A phenylalanine on one helix of the target, a bacterial two-component response regulator, stands out at this site. Beside it lies a helical stretch where leucines and a methionine sit among glutamates. The binder is a nanobody of 113 residues, numbered sequentially along its chain rather than by an antibody scheme. All structures and binding effects here are computed, not measured.

Target sequence: MSAKEKTILIVDDELEVSELFSEMLTLVGFQVRSSHHYQHAIESINTSPPDGIVLDVMMPETSGLEVLNFVRKHPIYRDIPVVIVSSKGFPVDIDNGVKAGANIYLTKPVSFPDLTRAVQNALQASR

Starting binder: DVQLVESGGGLVQPGGSLRLSCAASESLSSINGVAWYRQGPGEQRELVAVIFSVGRKDYADSVKGRFTISRDNAKNMVYLLMSNLRPEDTAVYYCNRNPNAPWGQGTQVTVSS

Here is the predicted structure of the unmutated complex.
Amino acid sequence: MSAKEKTILIVDDELEVSELFSEMLTLVGFQVRSSHHYQHAIESINTSPPDGIVLDVMMPETSGLEVLNFVRKHPIYRDIPVVIVSSKGFPVDIDNGVKAGANIYLTKPVSFPDLTRAVQNALQASR
Amino acid sequence: DVQLVESGGGLVQPGGSLRLSCAASESLSSINGVAWYRQGPGEQRELVAVIFSVGRKDYADSVKGRFTISRDNAKNMVYLLMSNLRPEDTAVYYCNRNPNAPWGQGTQVTVSS
């Protein structure tokens, strides 16, 4: 019920993955926007800050961690919850994502309940 | 706004089967995933099965192995085949693509001896 008014920005360069995640989050009541590269993601955040971000750190040309760094260093956006979703699942990768400021780190492939629960938990913890 | 209309509910004994139908007013190929939800007496609505646009399916743990969701894009239909029904499956069943969009009237499933 209350999740229906929260907006999630998905930052992932893989269109099919982004569409699947959008379907998952929509079915549990989120509004969803997508960006497929760094500059577009930054513009989207600046235009209308989301309530949470789902972020793939493995993007061509620019690391998704640069989006996270932008958010965490910003005086207004720095507390926006960020869930990393990445094919890199070694403990060092997870630790690096968390040290960079991610609230939750998920390893691809991601199940429907794991993604939706992670986003919901990240939004609750940021209160 | 795509309208989704549920049908196929009824009274069934424990262990029985029913197939629910979800008819879409527009082409299903133009909409994202579709899910079945249910609401029992005095309970909150819960998601029980989903079929995504790419064909992947997911189920709530309580119905895995007993329910099967399927999609027929040519007929604009989504189905929920319910097998080995239990009294706790008694609920009004709804299909929707976005829980923030309007809900249909639903279809009542009653499992009772």

At the start, binder L47, V50, F52 and D58 surround that phenylalanine, target F112. Binder G33 and S53 hydrogen-bond to target E23, and CDR3 lies along target T26 to G29. Each variant is made from the current lead, initially this design.

The first variant is V50L, in CDR2, and the predicted verdict is strongly destabilizing for binding. The valine rests against target L27 and F112, whereas the leucine variant cannot be placed reliably on the target. The space between those residues may be too tight for a longer, differently branched side chain.

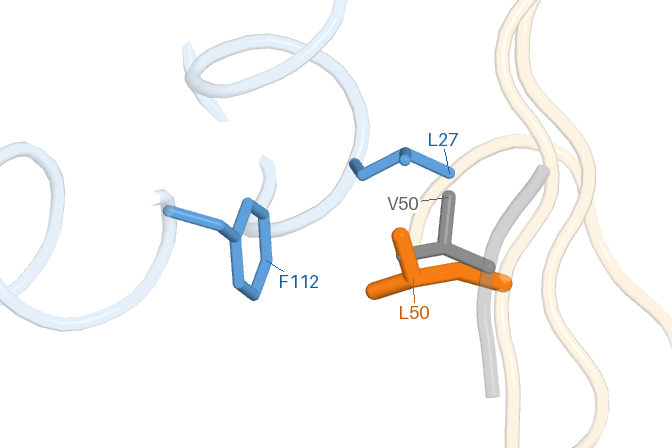
V50L beside target L27 and F112, with the old side chain in gray, the new one in orange and target residues in blue. Only one of the repeated predictions is pictured each time, with dashes for its possible hydrogen bonds; some don't hold up in repeat predictions, and the text doesn't count them.

The I31R variant, in CDR1, is predicted to bind more strongly than the current lead. The isoleucine has no consistent contact, while the arginine forms a salt bridge with target E19, plausibly a useful match for this acidic edge. Binder A35 also meets target L27, while binder N32 and P99 lose their packing against target E23 and V28, respectively. This variant becomes the current lead.

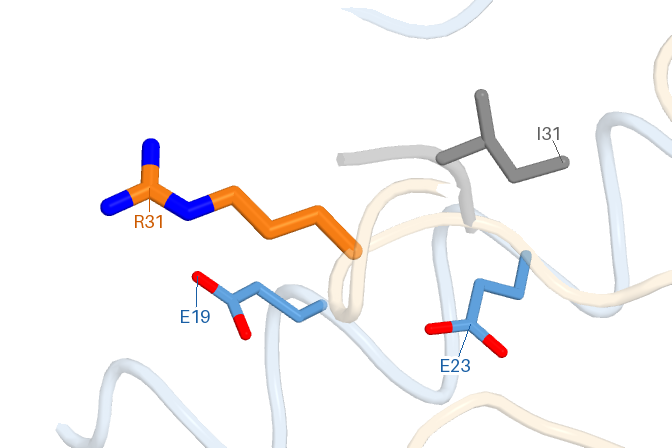
I31R near target E19 and E23, with the preceding binder overlaid on the variant's pose.

When L28I, S30R, R56L and P99V are modeled together, the complex is stabilized. Binder positions 28 and 30 make no lasting contact before or after. In CDR2, R56L trades a hydrogen bond to the backbone of target V110 for nonpolar contact with target L20. In CDR3, the proline lies against target L27 and G29, while the valine touches target V28 and forms a backbone-to-backbone hydrogen bond with L27, perhaps using the amide hydrogen that proline lacks. Binder Y37 and F52 let go of target L27, and binder D58 of target F112. No single mutation can be credited from this variant, and all four pass into the current lead.

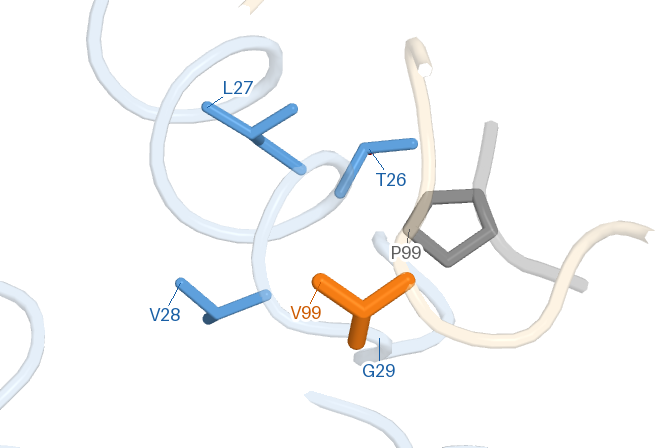
P99V alongside target T26, L27, V28 and G29.

Combining R31Q, A35V, V50I and F52I in the binder is expected to lower affinity sharply. In the current lead, R31 pairs with target E19, A35 and V50 touch target L27, and F52 lies across target L20, E23, M24 and F112. The variant has no dependable pose. Reshaping so much of the nonpolar center may spoil its fit, but the blame cannot be divided.

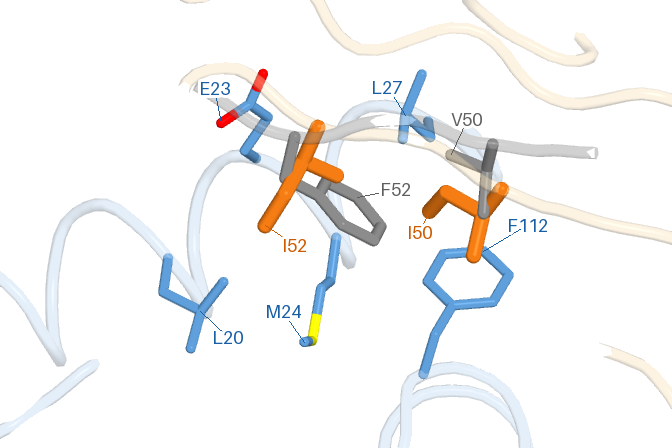
F52I and V50I among target L20, E23, M24, L27 and F112.

For the N100K variant, in CDR3, the predicted strength of binding stays about the same. The asparagine's hydrogen bond to the backbone of target G29 gives way to lysine packing against that residue, and binder R31 loses its packing against target E19. A flexible chain seems an acceptable substitute at this loop, but the current lead keeps N100.

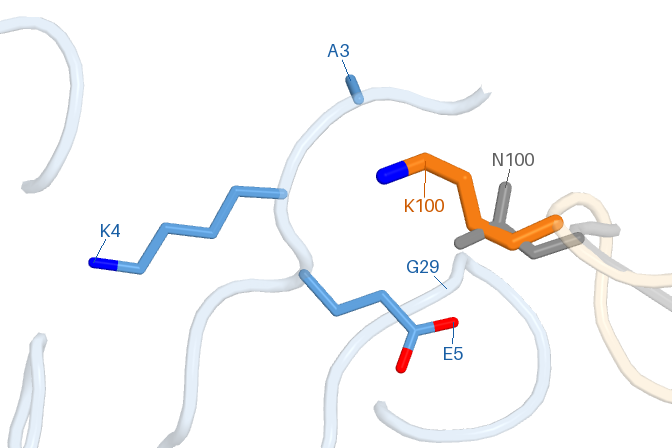
N100K near target A3, K4, E5 and G29.

Under F52N, in CDR2, modeled binding is far worse. The phenylalanine ring spans target L20, E23, M24 and F112, and with asparagine no trustworthy arrangement of the complex emerges. A small polar amide is probably unable to cover this largely hydrophobic patch.

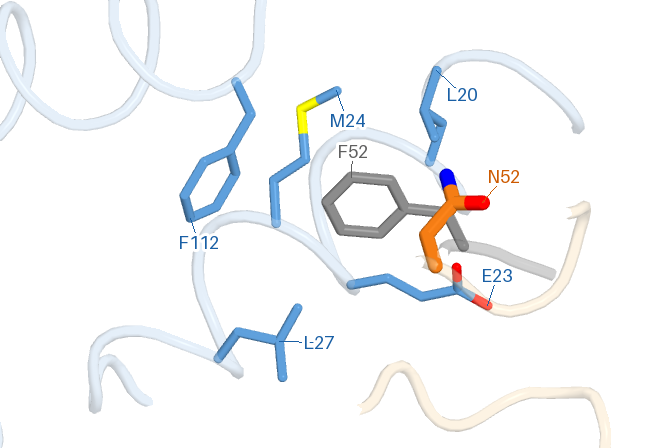
F52N facing target L20, E23, M24, L27 and F112.

The next variant is F52L, and the computed verdict is strongly destabilizing for binding. Leucine still touches target L20, E23 and M24 but no longer reaches F112. Binder A35 and V50 come away from target L27, and binder R31 stops packing against target E19. Hydrophobicity alone appears insufficient here without the ring's reach and flat shape.

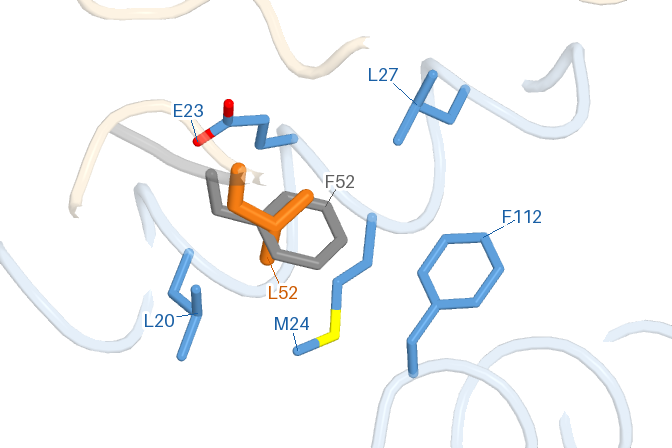
F52L with target L20, E23, M24, L27 and F112.

The variant carrying G33D, F52N, L56I and R97K is predicted to bind far less strongly than the current lead. Beforehand, the G33 backbone bonds to target E23, F52 covers the hydrophobic patch, L56 touches target L20, and R97 grazes target T26 and L27. Afterward, the pose is too uncertain to read. F52N is highly damaging alone and could account for the result, so little can be learned about the others.

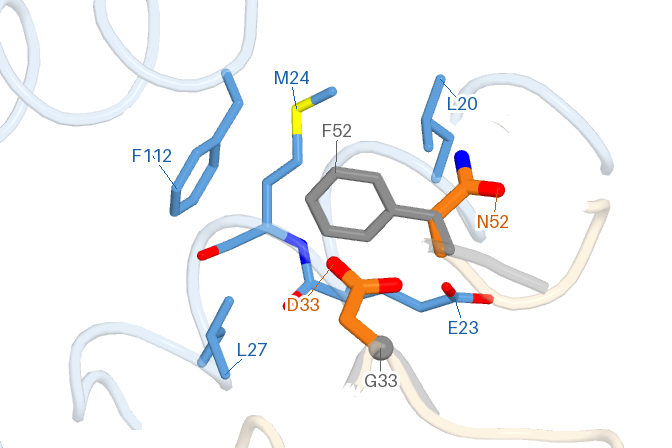
G33D and F52N near target L20, E23, M24, L27 and F112, with the variant overlaid on the earlier design's pose.

When F52Y is modeled, the complex is greatly destabilized. Tyrosine keeps the ring's contacts with target L20, E23, M24 and F112, and binder N98 gains a hydrogen bond to the backbone of target T26. However, binder A35 and V50 lose target L27, and binder R31 its packing against target E19. The ring's own contacts do not explain the drop, though the added hydroxyl may shift how the binder seats.

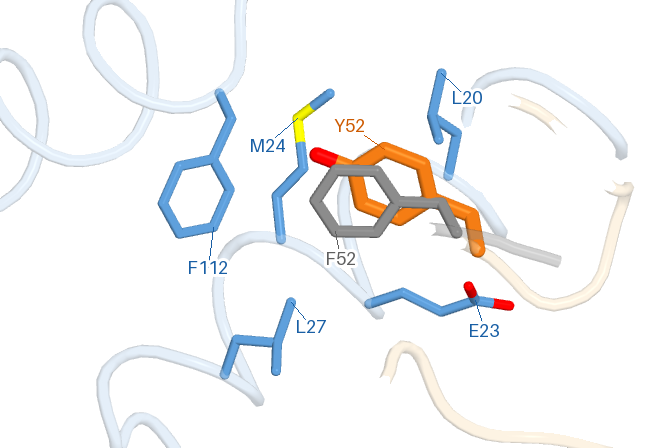
F52Y among target L20, E23, M24, L27 and F112.

N100Y in the binder is expected to lower affinity for the target. The tyrosine leans on target K4 and G29 but gives up the asparagine's hydrogen bond to the G29 backbone. Lysine loses that bond at no clear cost, so the bulky, rigid ring is the likelier problem.

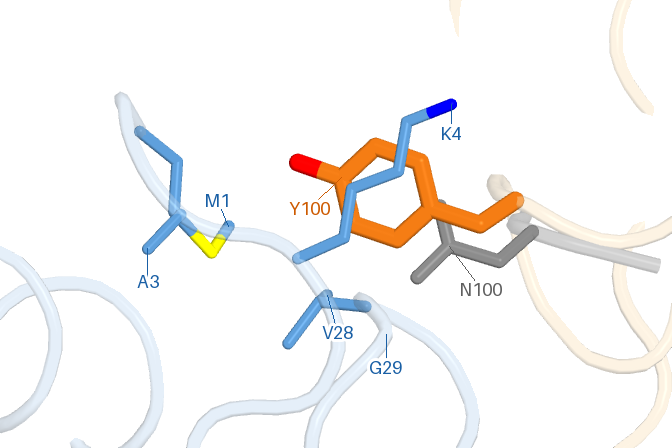
N100Y near target M1, A3, K4, V28 and G29.

For the S53D variant, in CDR2, the computed strength of binding shrinks. Serine hydrogen-bonds to target E23 through both backbone and side chain. Aspartate keeps only the backbone bond and sets a negative charge beside the glutamate, probably turning an attraction into a repulsion.

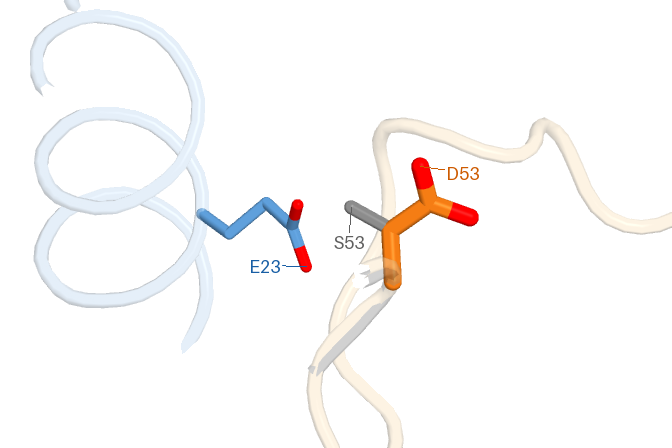
S53D beside target E23.

Under G33K, in CDR1, predicted binding is much worse. The glycine's backbone hydrogen bond to target E23 disappears, and the lysine instead lies against target E23 and L27 and bonds to T26. Binder F52 gains target L27, but binder A35 loses it, and the packing of binder V50 on target F112 and binder R31 on target E19 goes too. A long side chain here seems to wedge the surfaces out of register.

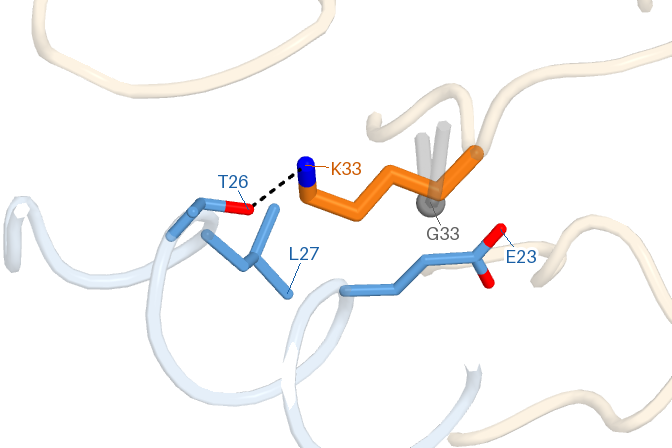
G33K with target E23, T26 and L27.

The next variant is N100W, and the predicted verdict is destabilizing for binding. Like asparagine, tryptophan hydrogen-bonds to the backbone of target G29, and it adds packing against target K4 and G29. These contacts do not explain the loss, but together with tyrosine the result suggests that large aromatics suit this loop poorly.

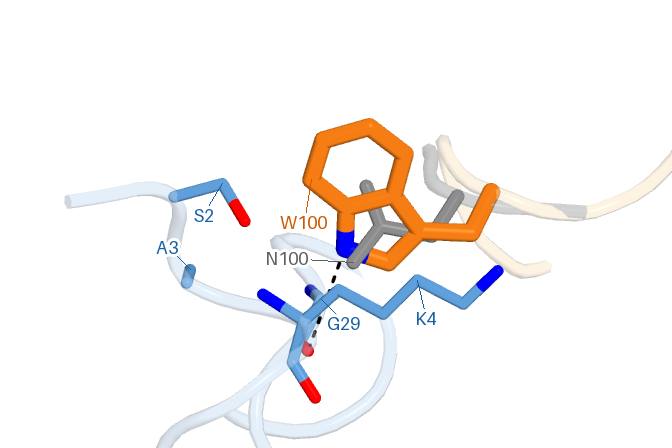
N100W near target S2, A3, K4 and G29.

The R97L variant, in CDR3, is predicted to bind about as strongly as the current lead. Either side chain only brushes target T26 and L27, which may be why removing the charge matters little. The backbone bond from binder G33 to target E23 also drops out without evident cost. The current lead keeps R97.

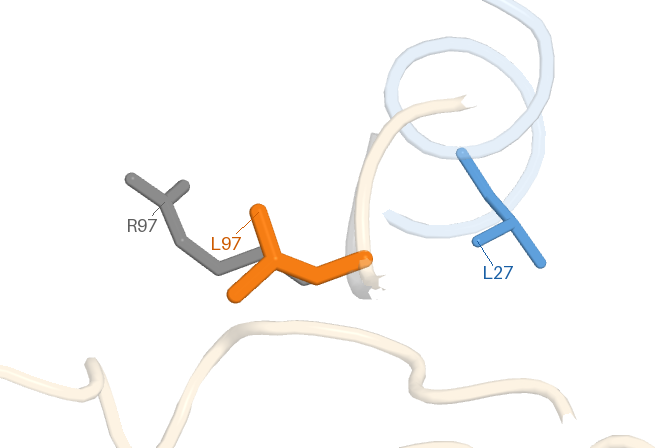
R97L beside target L27.

When R31I is modeled, the stability of the complex is essentially unaffected. Restoring the original isoleucine removes the salt bridge and packing with target E19 and puts no regular contact in their place. The earlier benefit of arginine therefore seems to depend on the surrounding sequence, which has since changed, though the contacts do not show how. R31 stays in the current lead.

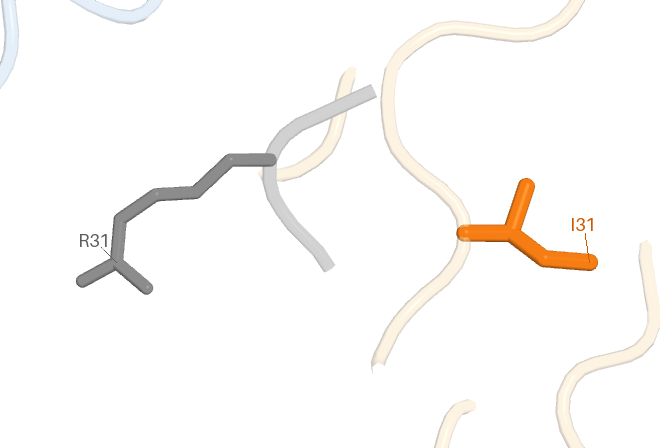
R31I, with the preceding binder overlaid on the variant's pose and no target residue close enough to draw.

N32Y, in the binder's CDR1, is expected to raise affinity for the target. The asparagine only skims target E23, whereas the tyrosine settles against target T26. Binder R30 now forms a salt bridge with target E19, against which binder R31 no longer packs. Binder F52 regains target L27, and binder V54 reaches target E16. The larger side chain may help both by covering more helix and by reseating its neighbors. This variant becomes the current lead.

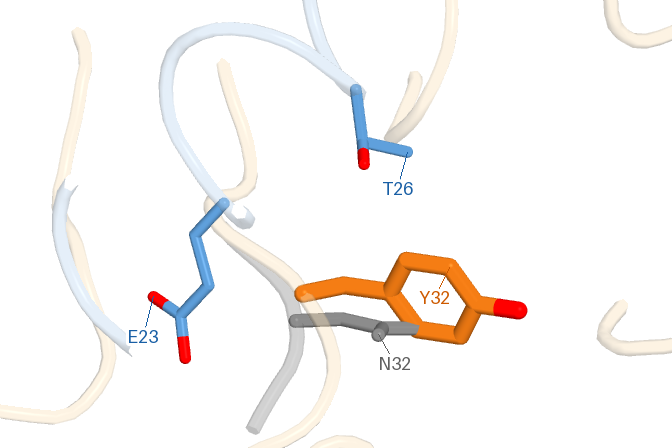
N32Y next to target E23 and T26.

For the variant combining R31I, L56A, D58T and N100G, the predicted strength of binding shrinks drastically. In the current lead, R31 is only marginally in touch with target E23, as is D58 with target F112 and P113. L56, however, rests on target L20, and N100 hydrogen-bonds to target E5 and the G29 backbone. The variant yields no credible pose. Trimming L56 and N100 is a plausible cause, but neither mutation is tested alone.

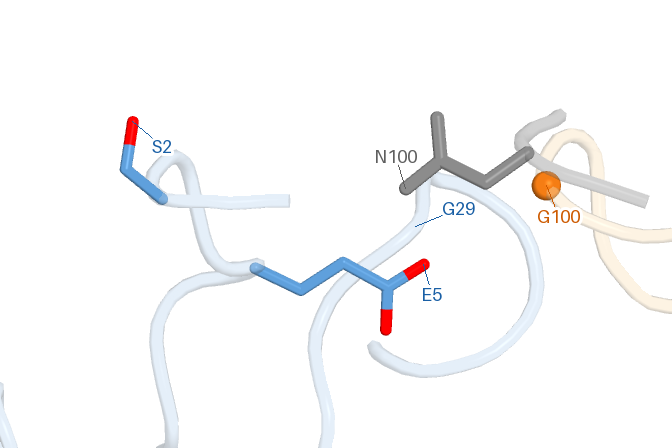
N100G near target S2, E5 and G29.

Under N98Q, in CDR3, modeled binding is worse. The asparagine touches target T26, and the longer glutamine reaches L27 as well. Meanwhile the salt bridge to target E19 passes from binder R30 to R31, binder F52 loses target L27, and binder V54 loses target E16. The extra length seems to buy a local contact at the expense of the wider fit.

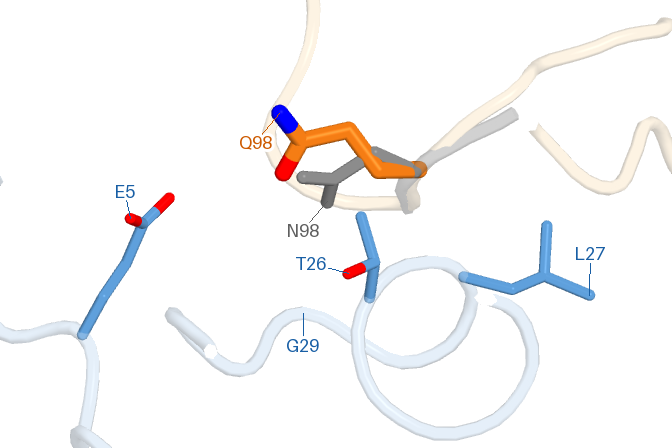
N98Q with target E5, T26, L27 and G29.

The next variant is V99P, and the computed verdict is destabilizing for binding. Proline touches target L27 but lacks the valine's backbone hydrogen bond to it and its contact with target V28. Binder Y37 and D58 recover their starting contacts, while binder R30, Y32 and V54 part from target E19, T26 and E16, respectively. This reversal isolates position 99 and supports a role for its backbone amide, at least in the present sequence.

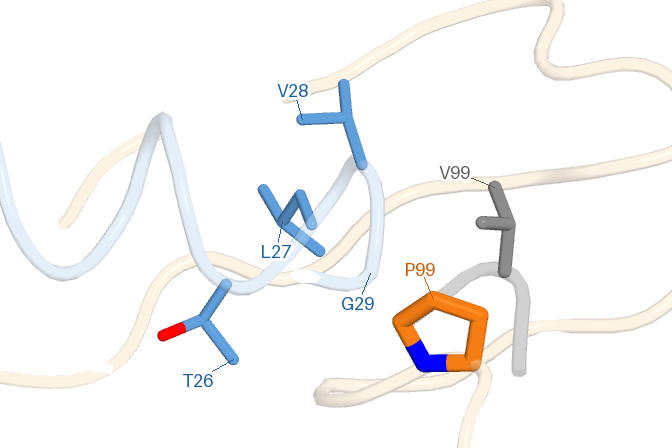
V99P alongside target T26, L27, V28 and G29.

The best design overall is the lead produced by N32Y, which carries L28I, S30R, I31R, N32Y, R56L and P99V. It is predicted to bind far better than the starting design, and its interface is modeled with confidence.

Final binder: DVQLVESGGGLVQPGGSLRLSCAASESISRRYGVAWYRQGPGEQRELVAVIFSVGLKDYADSVKGRFTISRDNAKNMVYLLMSNLRPEDTAVYYCNRNVNAPWGQGTQVTVSS

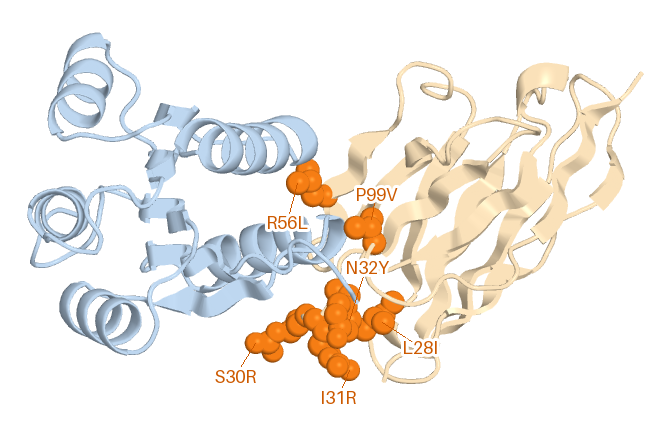
The whole final complex, with the target in pale blue, the binder in pale orange and side chains that differ from the start as orange spheres.

The predictions favor a closely fitted nonpolar center. Binder position 52 calls for phenylalanine over target L20, E23, M24, L27 and F112, with valine at binder 50 against target L27 and F112. Binder A35, L47 and L56 complete that patch, though none is tested alone. Facing target E23, the preferred binder residues are glycine at 33 and a small, neutral hydrogen-bond donor, serine, at 53.

Around this center, the predictions favor binder Y32 and the short amide of N98 against target T26, and a residue such as valine at binder 99 whose backbone can bond to target L27. Asparagine or lysine at binder 100 suits the loop at target G29. A CDR1 arginine can pair with target E19, although its predicted value depends on context.

The binder changes to avoid are leucine at 50, a smaller or more polar side chain at 52, a long one at 33, negative charge at 53, glutamine at 98, proline at 99 and large aromatics at 100. Several of these add contacts of their own and still weaken predicted binding, so a new contact is best judged by what happens to the rest of the interface.